An aspartate on a loop beside a beta sheet marked the binding site on this target, an AsnC-family transcriptional regulator from Halobacteria. The sequence used may represent just one domain of the protein.

Target sequence: MVTAYVLIKANVPAVDQIRDAITELDGVVATNIVAGDVDIITKIDVETPADVREIVTSGVLTITGVENTHTYMAME

Starting minibinder, 89 residues: PSAYERNVRAARRLAKRRGFRPERANLAAIPEPDSDSVPFVLVIRPDDEDEEGEGGILVLAYVPKSLADDTAVVSDRLDDAFDAALAAQ

A model of the two together, with the target as the first chain:
Amino acid sequence: MVTAYVLIKANVPAVDQIRDAITELDGVVATNIVAGDVDIITKIDVETPADVREIVTSGVLTITGVENTHTYMAME
Amino acid sequence: PSAYERNVRAARRLAKRRGFRPERANLAAIPEPDSDSVPFVLVIRPDDEDEEGEGGILVLAYVPKSLADDTAVVSDRLDDAFDAALAAQ
């Protein structure tokens, strides 16, 4: 089991809509709008690091208004 | 200011004290349905560019639900968790 936190930057004001779309992706267990240099932190629980990359590239990055992402793997 | 806003400010001060840029500190509280504690996730991006999302520091602090609005408690737990995260790197 792999836990990752994905930081998402939006280039549109509709951050709530992006958060909602991300929440529906398989493997996403939490999605929070945050104050910081990014707009959203998403928690992902999956079996492998490759699954994390798949969710990010095929799911998150395909959502309209997502500018970029940064992924951090939890040590445990 | 809201509890979240106070906790963000505390997290930014803590990041700065540890040599990180406070503007790169991103804090989320992520309650879990079956837990009496709230994980606070602090992710601080490093100064250098990493477009694949690699690098930086991830700090996980657990705070009892009843104390999640108490910034002194949250700050103390984040500070302890910061030490743990640095030791694990």
């Amino acid at each position: 089991m792999v836990t990752a936190y994905v930081l998402i930057k939006a280039n549109v004001p509709a951050v709530d809509q992006i958060r909602d779309a991300i929440t529906e992706l398989d493997g996403v267990v939490a999605t929070n709008i945050v104050a910081g240099d990014v707009d959203i932190i998403t928690k992902i629980d999956v079996e492998t690091p490759a699954d994390v990359r798949e969710i990010v590239t095929s799911g998150v990055l395909t959502i309209t208004g997502v500018e970029n992402t940064h992924t951090y793997m939890a040590m445990e | 200011p809201s509890a979240y806003e106070r906790n963000v400010r505390a997290a930014r001060r803590l990041a700065k004290r540890r040599g990180f840029r406070p503007e790169r500190a991103n804090l989320a509280a992520i309650p879990e349905p079956d837990s009496d504690s709230v994980p606070f996730v602090l992710v601080i991006r490093p100064d250098d560019e990493d477009e694949e999302g690699e690098g930086g520091i991830l700090v996980l602090a657990y705070v009892p639900k009843s104390l999640a609005d108490d910034t002194a408690v949250v700050s103390d737990r984040l500070d302890d968790a910061f030490d743990a995260a640095l030791a694990a790197q």

All structures here were predicted, and every change in binding came from a computational assessment of those interfaces, not from experiment. Each trial made one or two substitutions in the template, meaning the best design up to that point, and was compared with it.

The aspartate was the target's Asp37, in a loop running from Val34 to Val38. In the starting model, the binder's Arg24, Asn26 and Arg45 gathered around it. The neighbouring target sheet presented Tyr5, Leu7, Ile41 and Tyr72 to small and aliphatic side chains on the binder's strands, and the target's Lys43 to the binder's Glu32.

## Trial 1: A84V

A84V was predicted to be neutral. The position lay in the binder's second helix, where neither alanine nor valine kept up any contact with the target, so the extra bulk had nothing to engage across the interface. The starting design remained the template.

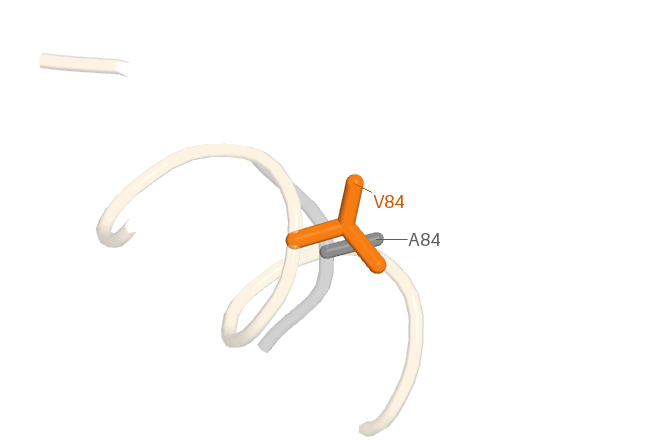
A84V with no target residue near enough to draw, in the close-up colours of gray for the old side chain, orange for the new and blue for any target residues. Only one of the repeated predictions is pictured each time, with dashes for its possible hydrogen bonds; the text follows the consensus of the predictions, so the two can differ.

## Trial 2: A25H and N26L

A25H with N26L was predicted to be strongly deleterious, and the variant could not be placed reliably on the target. Both positions were in the binder's first strand. Ala25 had only grazed the target's Ala35 and Gly36, whereas Asn26 had hydrogen-bonded to Asp37 and to the backbone of Asp37 and Val38. Leucine is about the size of asparagine but has no polar group to make such bonds. That was a plausible cause, although the histidine may also have contributed.

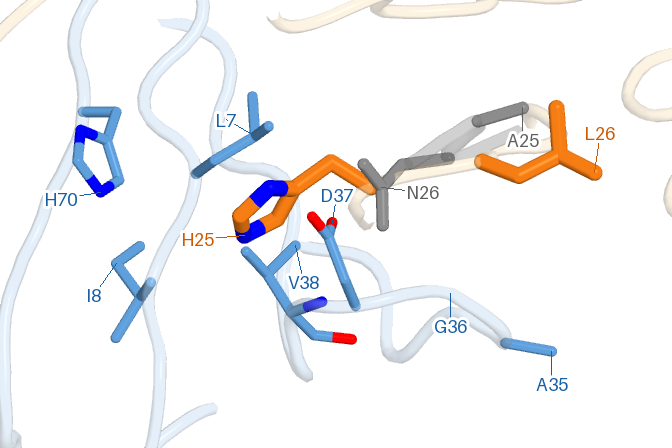
N26L and A25H laid onto the template's pose, with the target's Leu7, His70 and Ala35 to Val38.

## Trial 3: I57L

I57L came out behind in the prediction. Ile57, in the binder's third strand, had no lasting contact with the target, and leucine merely brushed the target's Tyr72. The contacts did not explain the decline, though beta-branched isoleucine generally suits a strand better than leucine does.

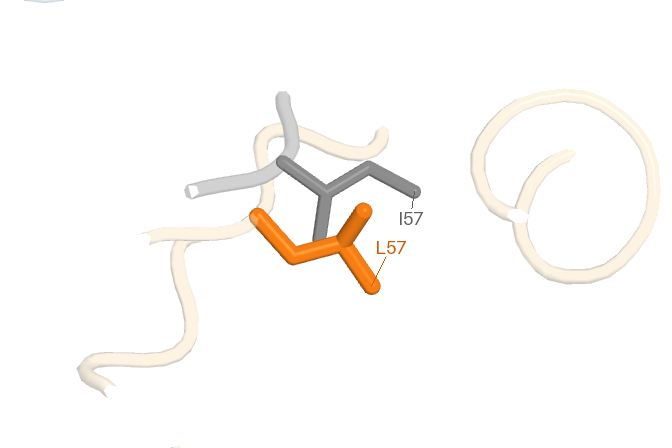
The I57L substitution, with no target residue within drawing range.

## Trial 4: R24Q and V41A

The predicted effect of R24Q with V41A was strongly negative, and no trustworthy model of the complex emerged. The binder's Arg24 had rested against the target's Asp37 from a loop, and its Val41, in the second strand, against the target's Tyr5. Glutamine removed a positive charge beside an acid, while alanine left less surface to cover an aromatic ring. Either loss could have mattered.

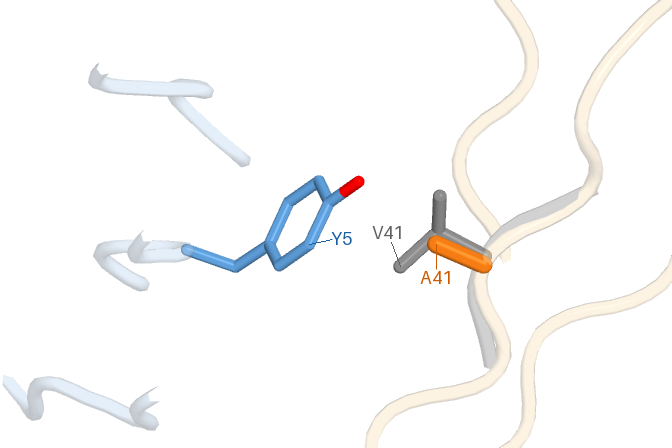
V41A laid onto the template's pose, next to the target's Tyr5.

## Trial 5: A88L

A88L was predicted to be harmful. Near the end of the binder's second helix, Ala88 had made glancing contact with the target's Met75. Leucine, despite its longer reach, formed no stable contact at all. So small a difference gave no clear reason for the outcome.

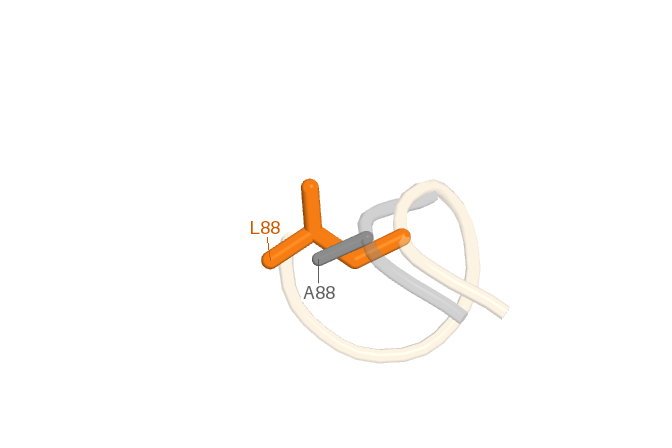
The A88L substitution, shown without target residues because none lay close enough.

## Trial 6: A28V and I57W

Together, A28V and I57W came out far behind in the prediction, leaving the binder's placement uncertain. Ala28, in the binder's first strand, had nestled against the target's Asn32 and Ile41, where a branched side chain may have lacked room. Tryptophan also brought a large ring into the third strand, at a position that had not engaged the target. The two effects could not be separated.

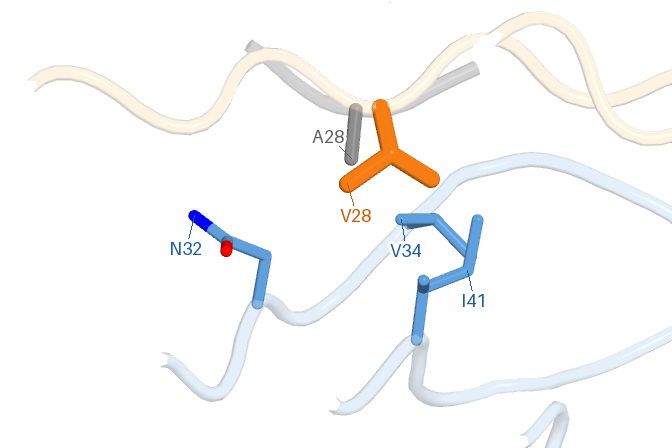
A28V laid onto the template's pose, among the target's Asn32, Val34 and Ile41.

## Trial 7: E32Y

On its own, E32Y was predicted to be highly deleterious, and the model no longer settled on a dependable binding position. Glu32, in a binder loop, had formed a salt bridge with the target's Lys43. Tyrosine is bulkier and uncharged, so the result suggested that this lysine was best met by an acid.

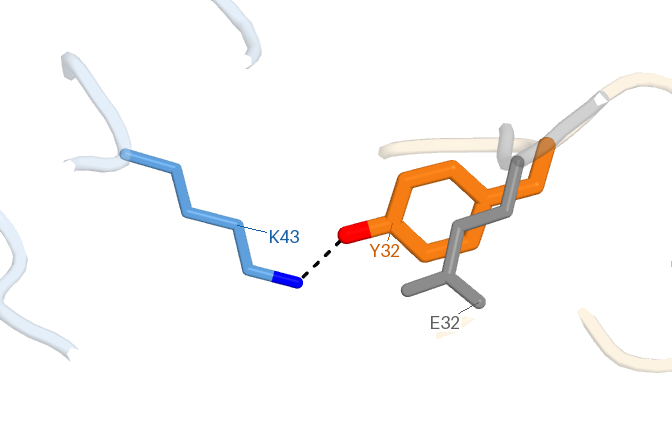
E32Y beside the target's Lys43.

## Trial 8: E23R and D83E

For E23R with D83E, the predicted effect was negative and large, again without a credible arrangement of the complex. The binder's Glu23 had sat in a loop at the fringe of the target's Gly36 and Asp37, and its Asp83, in the second helix, had no regular target partner. Putting arginine near an aspartate might have seemed favorable, and the original contacts offered no explanation for the result.

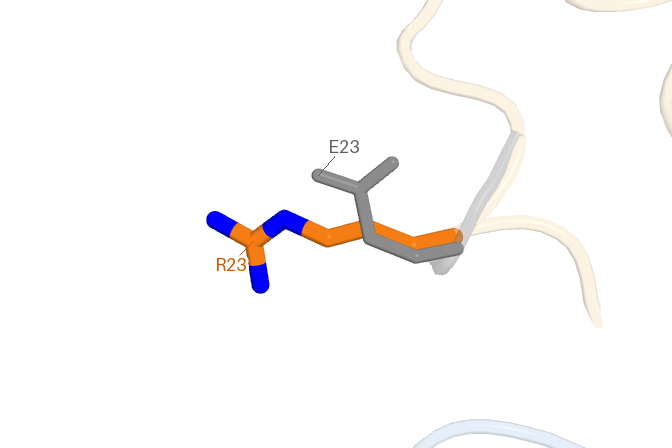
The E23R substitution, with no target residue close enough to include.

## Trial 9: N26A

N26A was predicted to be very harmful. Without its amide, this binder position lost its hydrogen bonds to the target loop and only skimmed Val34, Ala35, Val38 and Ile41. Elsewhere, the binder's Val43 came away from the target's Tyr72. This trial isolated Asn26 and suggested that it acted as an anchor. Loops often leave backbone groups unpaired, and an asparagine can satisfy them as both donor and acceptor.

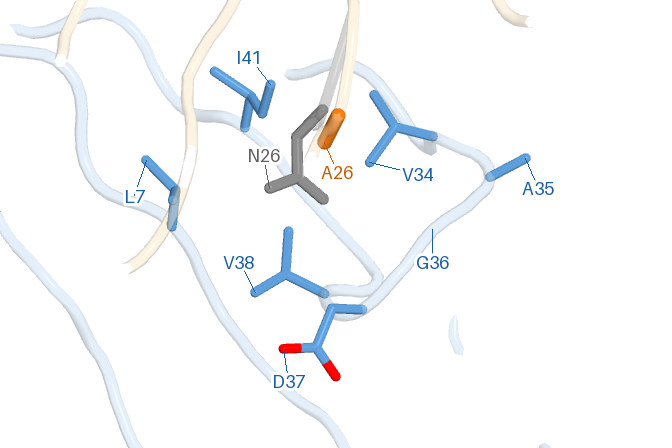
N26A with the target's Leu7, Ile41 and loop from Val34 to Val38.

## Trial 10: P39E

P39E was predicted to be strongly beneficial. Pro39, in the binder's second strand, had made no sustained contact with the target. Glutamate lay against the target's Tyr5, hydrogen-bonded to it and formed a salt bridge with the target's Lys43. The binder's Ile30 meanwhile traded contact with the target's Tyr5 for the target's Ala30.

A carboxylate suits a spot where a tyrosine hydroxyl and a lysine amine are both within reach, which probably accounted for the gain. Removing a proline may also have eased the strand. This variant became the template.

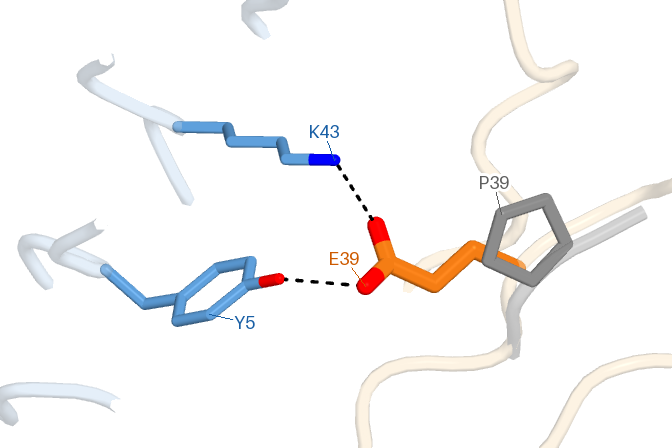
P39E with the target's Tyr5 and Lys43.

## Trial 11: R24Y

Against the new template, R24Y came out behind in the prediction. The binder's Arg24 had by then formed a salt bridge with the target's Asp37, which tyrosine hardly reached. Contacts also lapsed between the binder's Asn26 and the target's Gly36, and between the binder's Arg45 and the target's Leu7. As the earlier variant containing R24Q had hinted, a long, positive side chain seemed to fit best here.

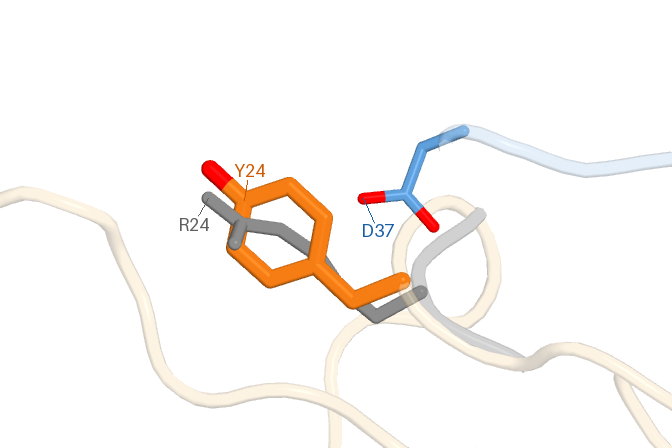
R24Y near the target's Asp37.

## Trial 12: E39K

The charge reversal E39K was predicted to be severely deleterious. Lysine still hydrogen-bonded to the target's Tyr5 and found a salt bridge with the target's Glu76, which the binder's Leu60 now also touched. However, it placed a positive charge next to the target's Lys43, and the binder's Ile30 lost contact with that residue. The new interactions apparently could not offset exchanging attraction to Lys43 for repulsion. The template kept Glu39.

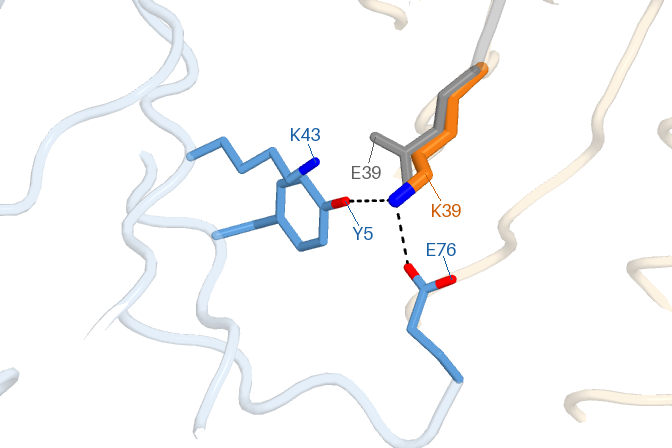
E39K with the target's Tyr5, Lys43 and Glu76.

## Trial 13: V43A and D76R

V43A with D76R was predicted to be helpful. In the binder's second strand, Val43 had touched the target's Leu7 and Tyr72, and alanine retained only Leu7. Position 76, in the binder's second helix, stayed clear of the target with either side chain.

The gains appeared at other positions. The binder's Ile44 and Ile57 made backbone hydrogen bonds to the target's Tyr72, and its Pro46 settled against the target's His70. In exchange, the binder's Asn26 parted from the target's Gly36, and its Leu58 from the target's Ala74. The smaller side chain may have let Tyr72 approach the binder's backbone, but neither substitution was tested alone. Both were carried forward in the new template.

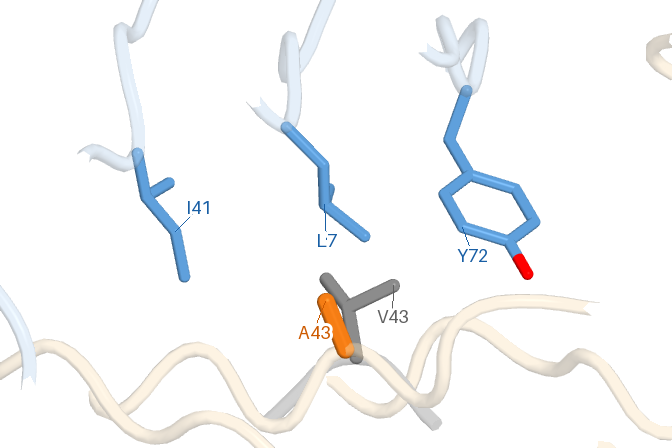
V43A with the target's Leu7, Ile41 and Tyr72.

## Trial 14: A28R and R45Y

The prediction put A28R with R45Y far behind. At binder position 28, arginine kept contact with the target's Asn32 but exchanged Ile41 for Val34. In the binder loop at position 45, tyrosine gave up the salt bridge to the target's Asp37. It instead lay along the target's Leu7, Lys9, Val38, Thr69 and His70, hydrogen-bonding to the Thr69 backbone and removing a positive charge from beside Lys9.

Despite that broader footprint, the binder lost the hydrogen bonds from Tyr4 to the target's Ala35 backbone, from Asn26 to the target's Val38 backbone, and from its own backbone at Ala29 to the target's Asn32. Crowding at position 28, loss of the salt bridge, or both may have loosened its hold on the loop.

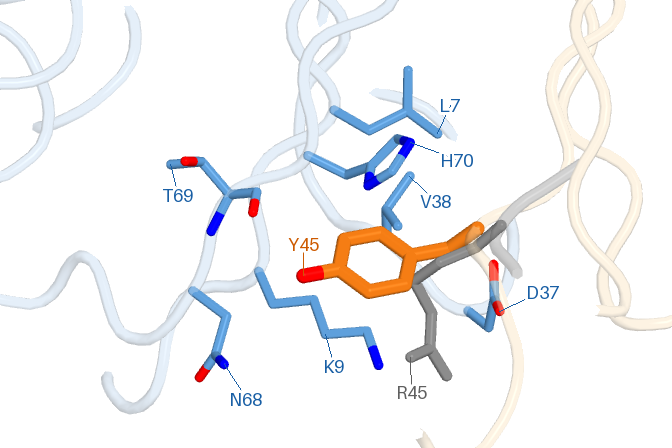
R45Y among the target's Leu7, Lys9, Asp37, Val38, Asn68, Thr69 and His70.

## Trial 15: R12I and D50E

R12I and D50E together were predicted to be harmless, with no real gain either. Arg12, in the binder's first helix, had only fleetingly met the target's Ala35, Gly36 and Asp37, and isoleucine did not engage them. Binder loop position 50 had no target partner before or after. The target's Asp37 lost its contact with the binder's Arg24 and its hydrogen bond with the binder's Asn26, so those interactions seemed to allow some slack. The template was unchanged.

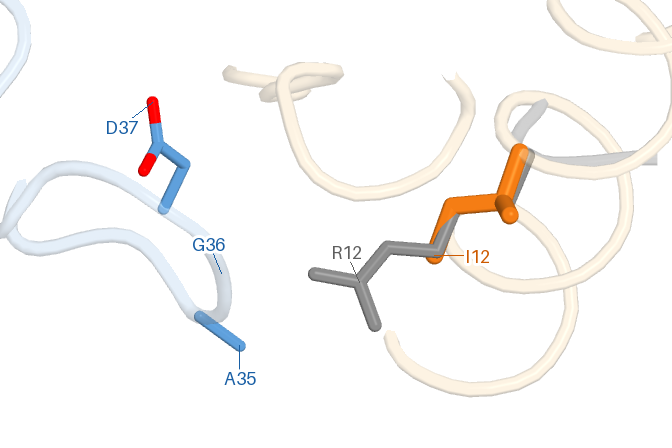
R12I with the target's Ala35, Gly36 and Asp37.

## Trial 16: N26D and E51I

N26D with E51I had a negative predicted effect. At binder position 26, aspartate preserved the hydrogen bonds to the backbone of the target's Asp37 and Val38, and also touched Val34 and Gly36. But a like-charge encounter replaced the hydrogen bond to the Asp37 side chain. The binder's Tyr4 lost its bond to the target's Ala35, and its Arg45 lay less closely against Asp37.

Binder loop position 51 remained out of contact, so repulsion was the likelier cause, though it was not isolated. The surviving backbone bonds may explain why the predicted decline was milder than with alanine or leucine at position 26.

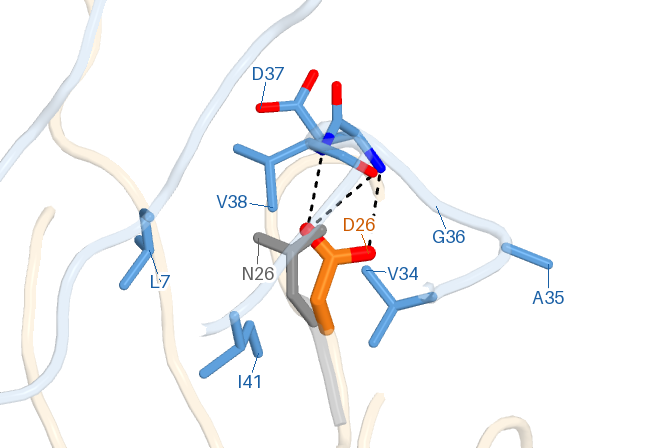
N26D with the target's Leu7, Ile41 and residues Val34 to Val38.

## Trial 17: N26W and E51T

The pair N26W and E51T was predicted to be highly harmful. The binder's Trp26 leaned on the target's Leu7 and Val38 without any of asparagine's hydrogen bonds, while position 51 again made no contact.

The binder shifted on the target. Its Ile30 reached the target's Tyr5, its Ala43 met Tyr72, and its Gly53 paired backbone to backbone with Thr71. At the same time, its Arg24 left the target's Asp37, and its Ala28 and Ala29 left Asn32. The large ring probably could not fit where the small amide had sat, although the second substitution could not be ruled out.

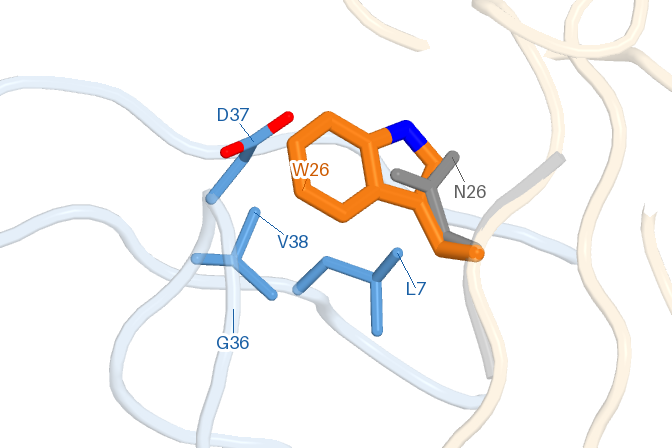
N26W with the template laid onto the new pose, showing the target's Leu7, Gly36, Asp37 and Val38.

## The best design

The best design came from trial 13 and carried P39E, V43A and D76R. It came out far ahead of the starting design in the prediction, and its interface was modelled with confidence.

Final sequence: PSAYERNVRAARRLAKRRGFRPERANLAAIPEPDSDSVEFVLAIRPDDEDEEGEGGILVLAYVPKSLADDTAVVSRRLDDAFDAALAAQ

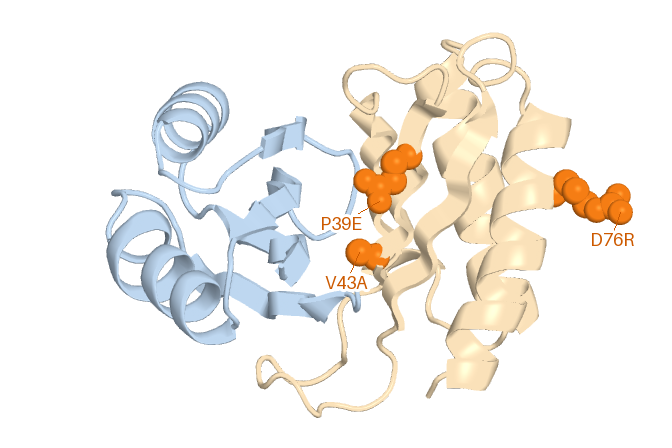
The final complex, with the target in pale blue, the binder in pale orange and the side chains that differ from the start as orange spheres.

## What the predictions favor

At the target's Asp37 loop, the predictions favored a small, neutral amide at binder position 26 that could hydrogen-bond to the exposed backbone. Every variant that replaced Asn26 fell behind. They also favored arginine near Asp37, with direct support at binder position 24 and evidence only from a paired change at position 45.

At the target's Lys43, they favored acids. Glutamate at binder position 39, which also engaged the target's Tyr5, gave the clearest predicted gain. Glu32 mattered in the starting design, although its salt bridge was not among the final contacts.

Across the target's sheet, the preferred model used compact nonpolar side chains: the binder's Ala28 against Asn32 and Ile41, Ala43 against Leu7, and Val41, Leu58 and Leu60 against Tyr5. The target's Tyr72 hydrogen-bonded to the binder's backbone. The case for keeping positions 28 and 43 small rested on paired substitutions.

The predictions argued against like charges beside the target's Asp37 or Lys43, and against trading these polar anchors for bulky aromatic rings, even when new contacts formed. Adding hydrophobic bulk away from the interface brought no predicted benefit.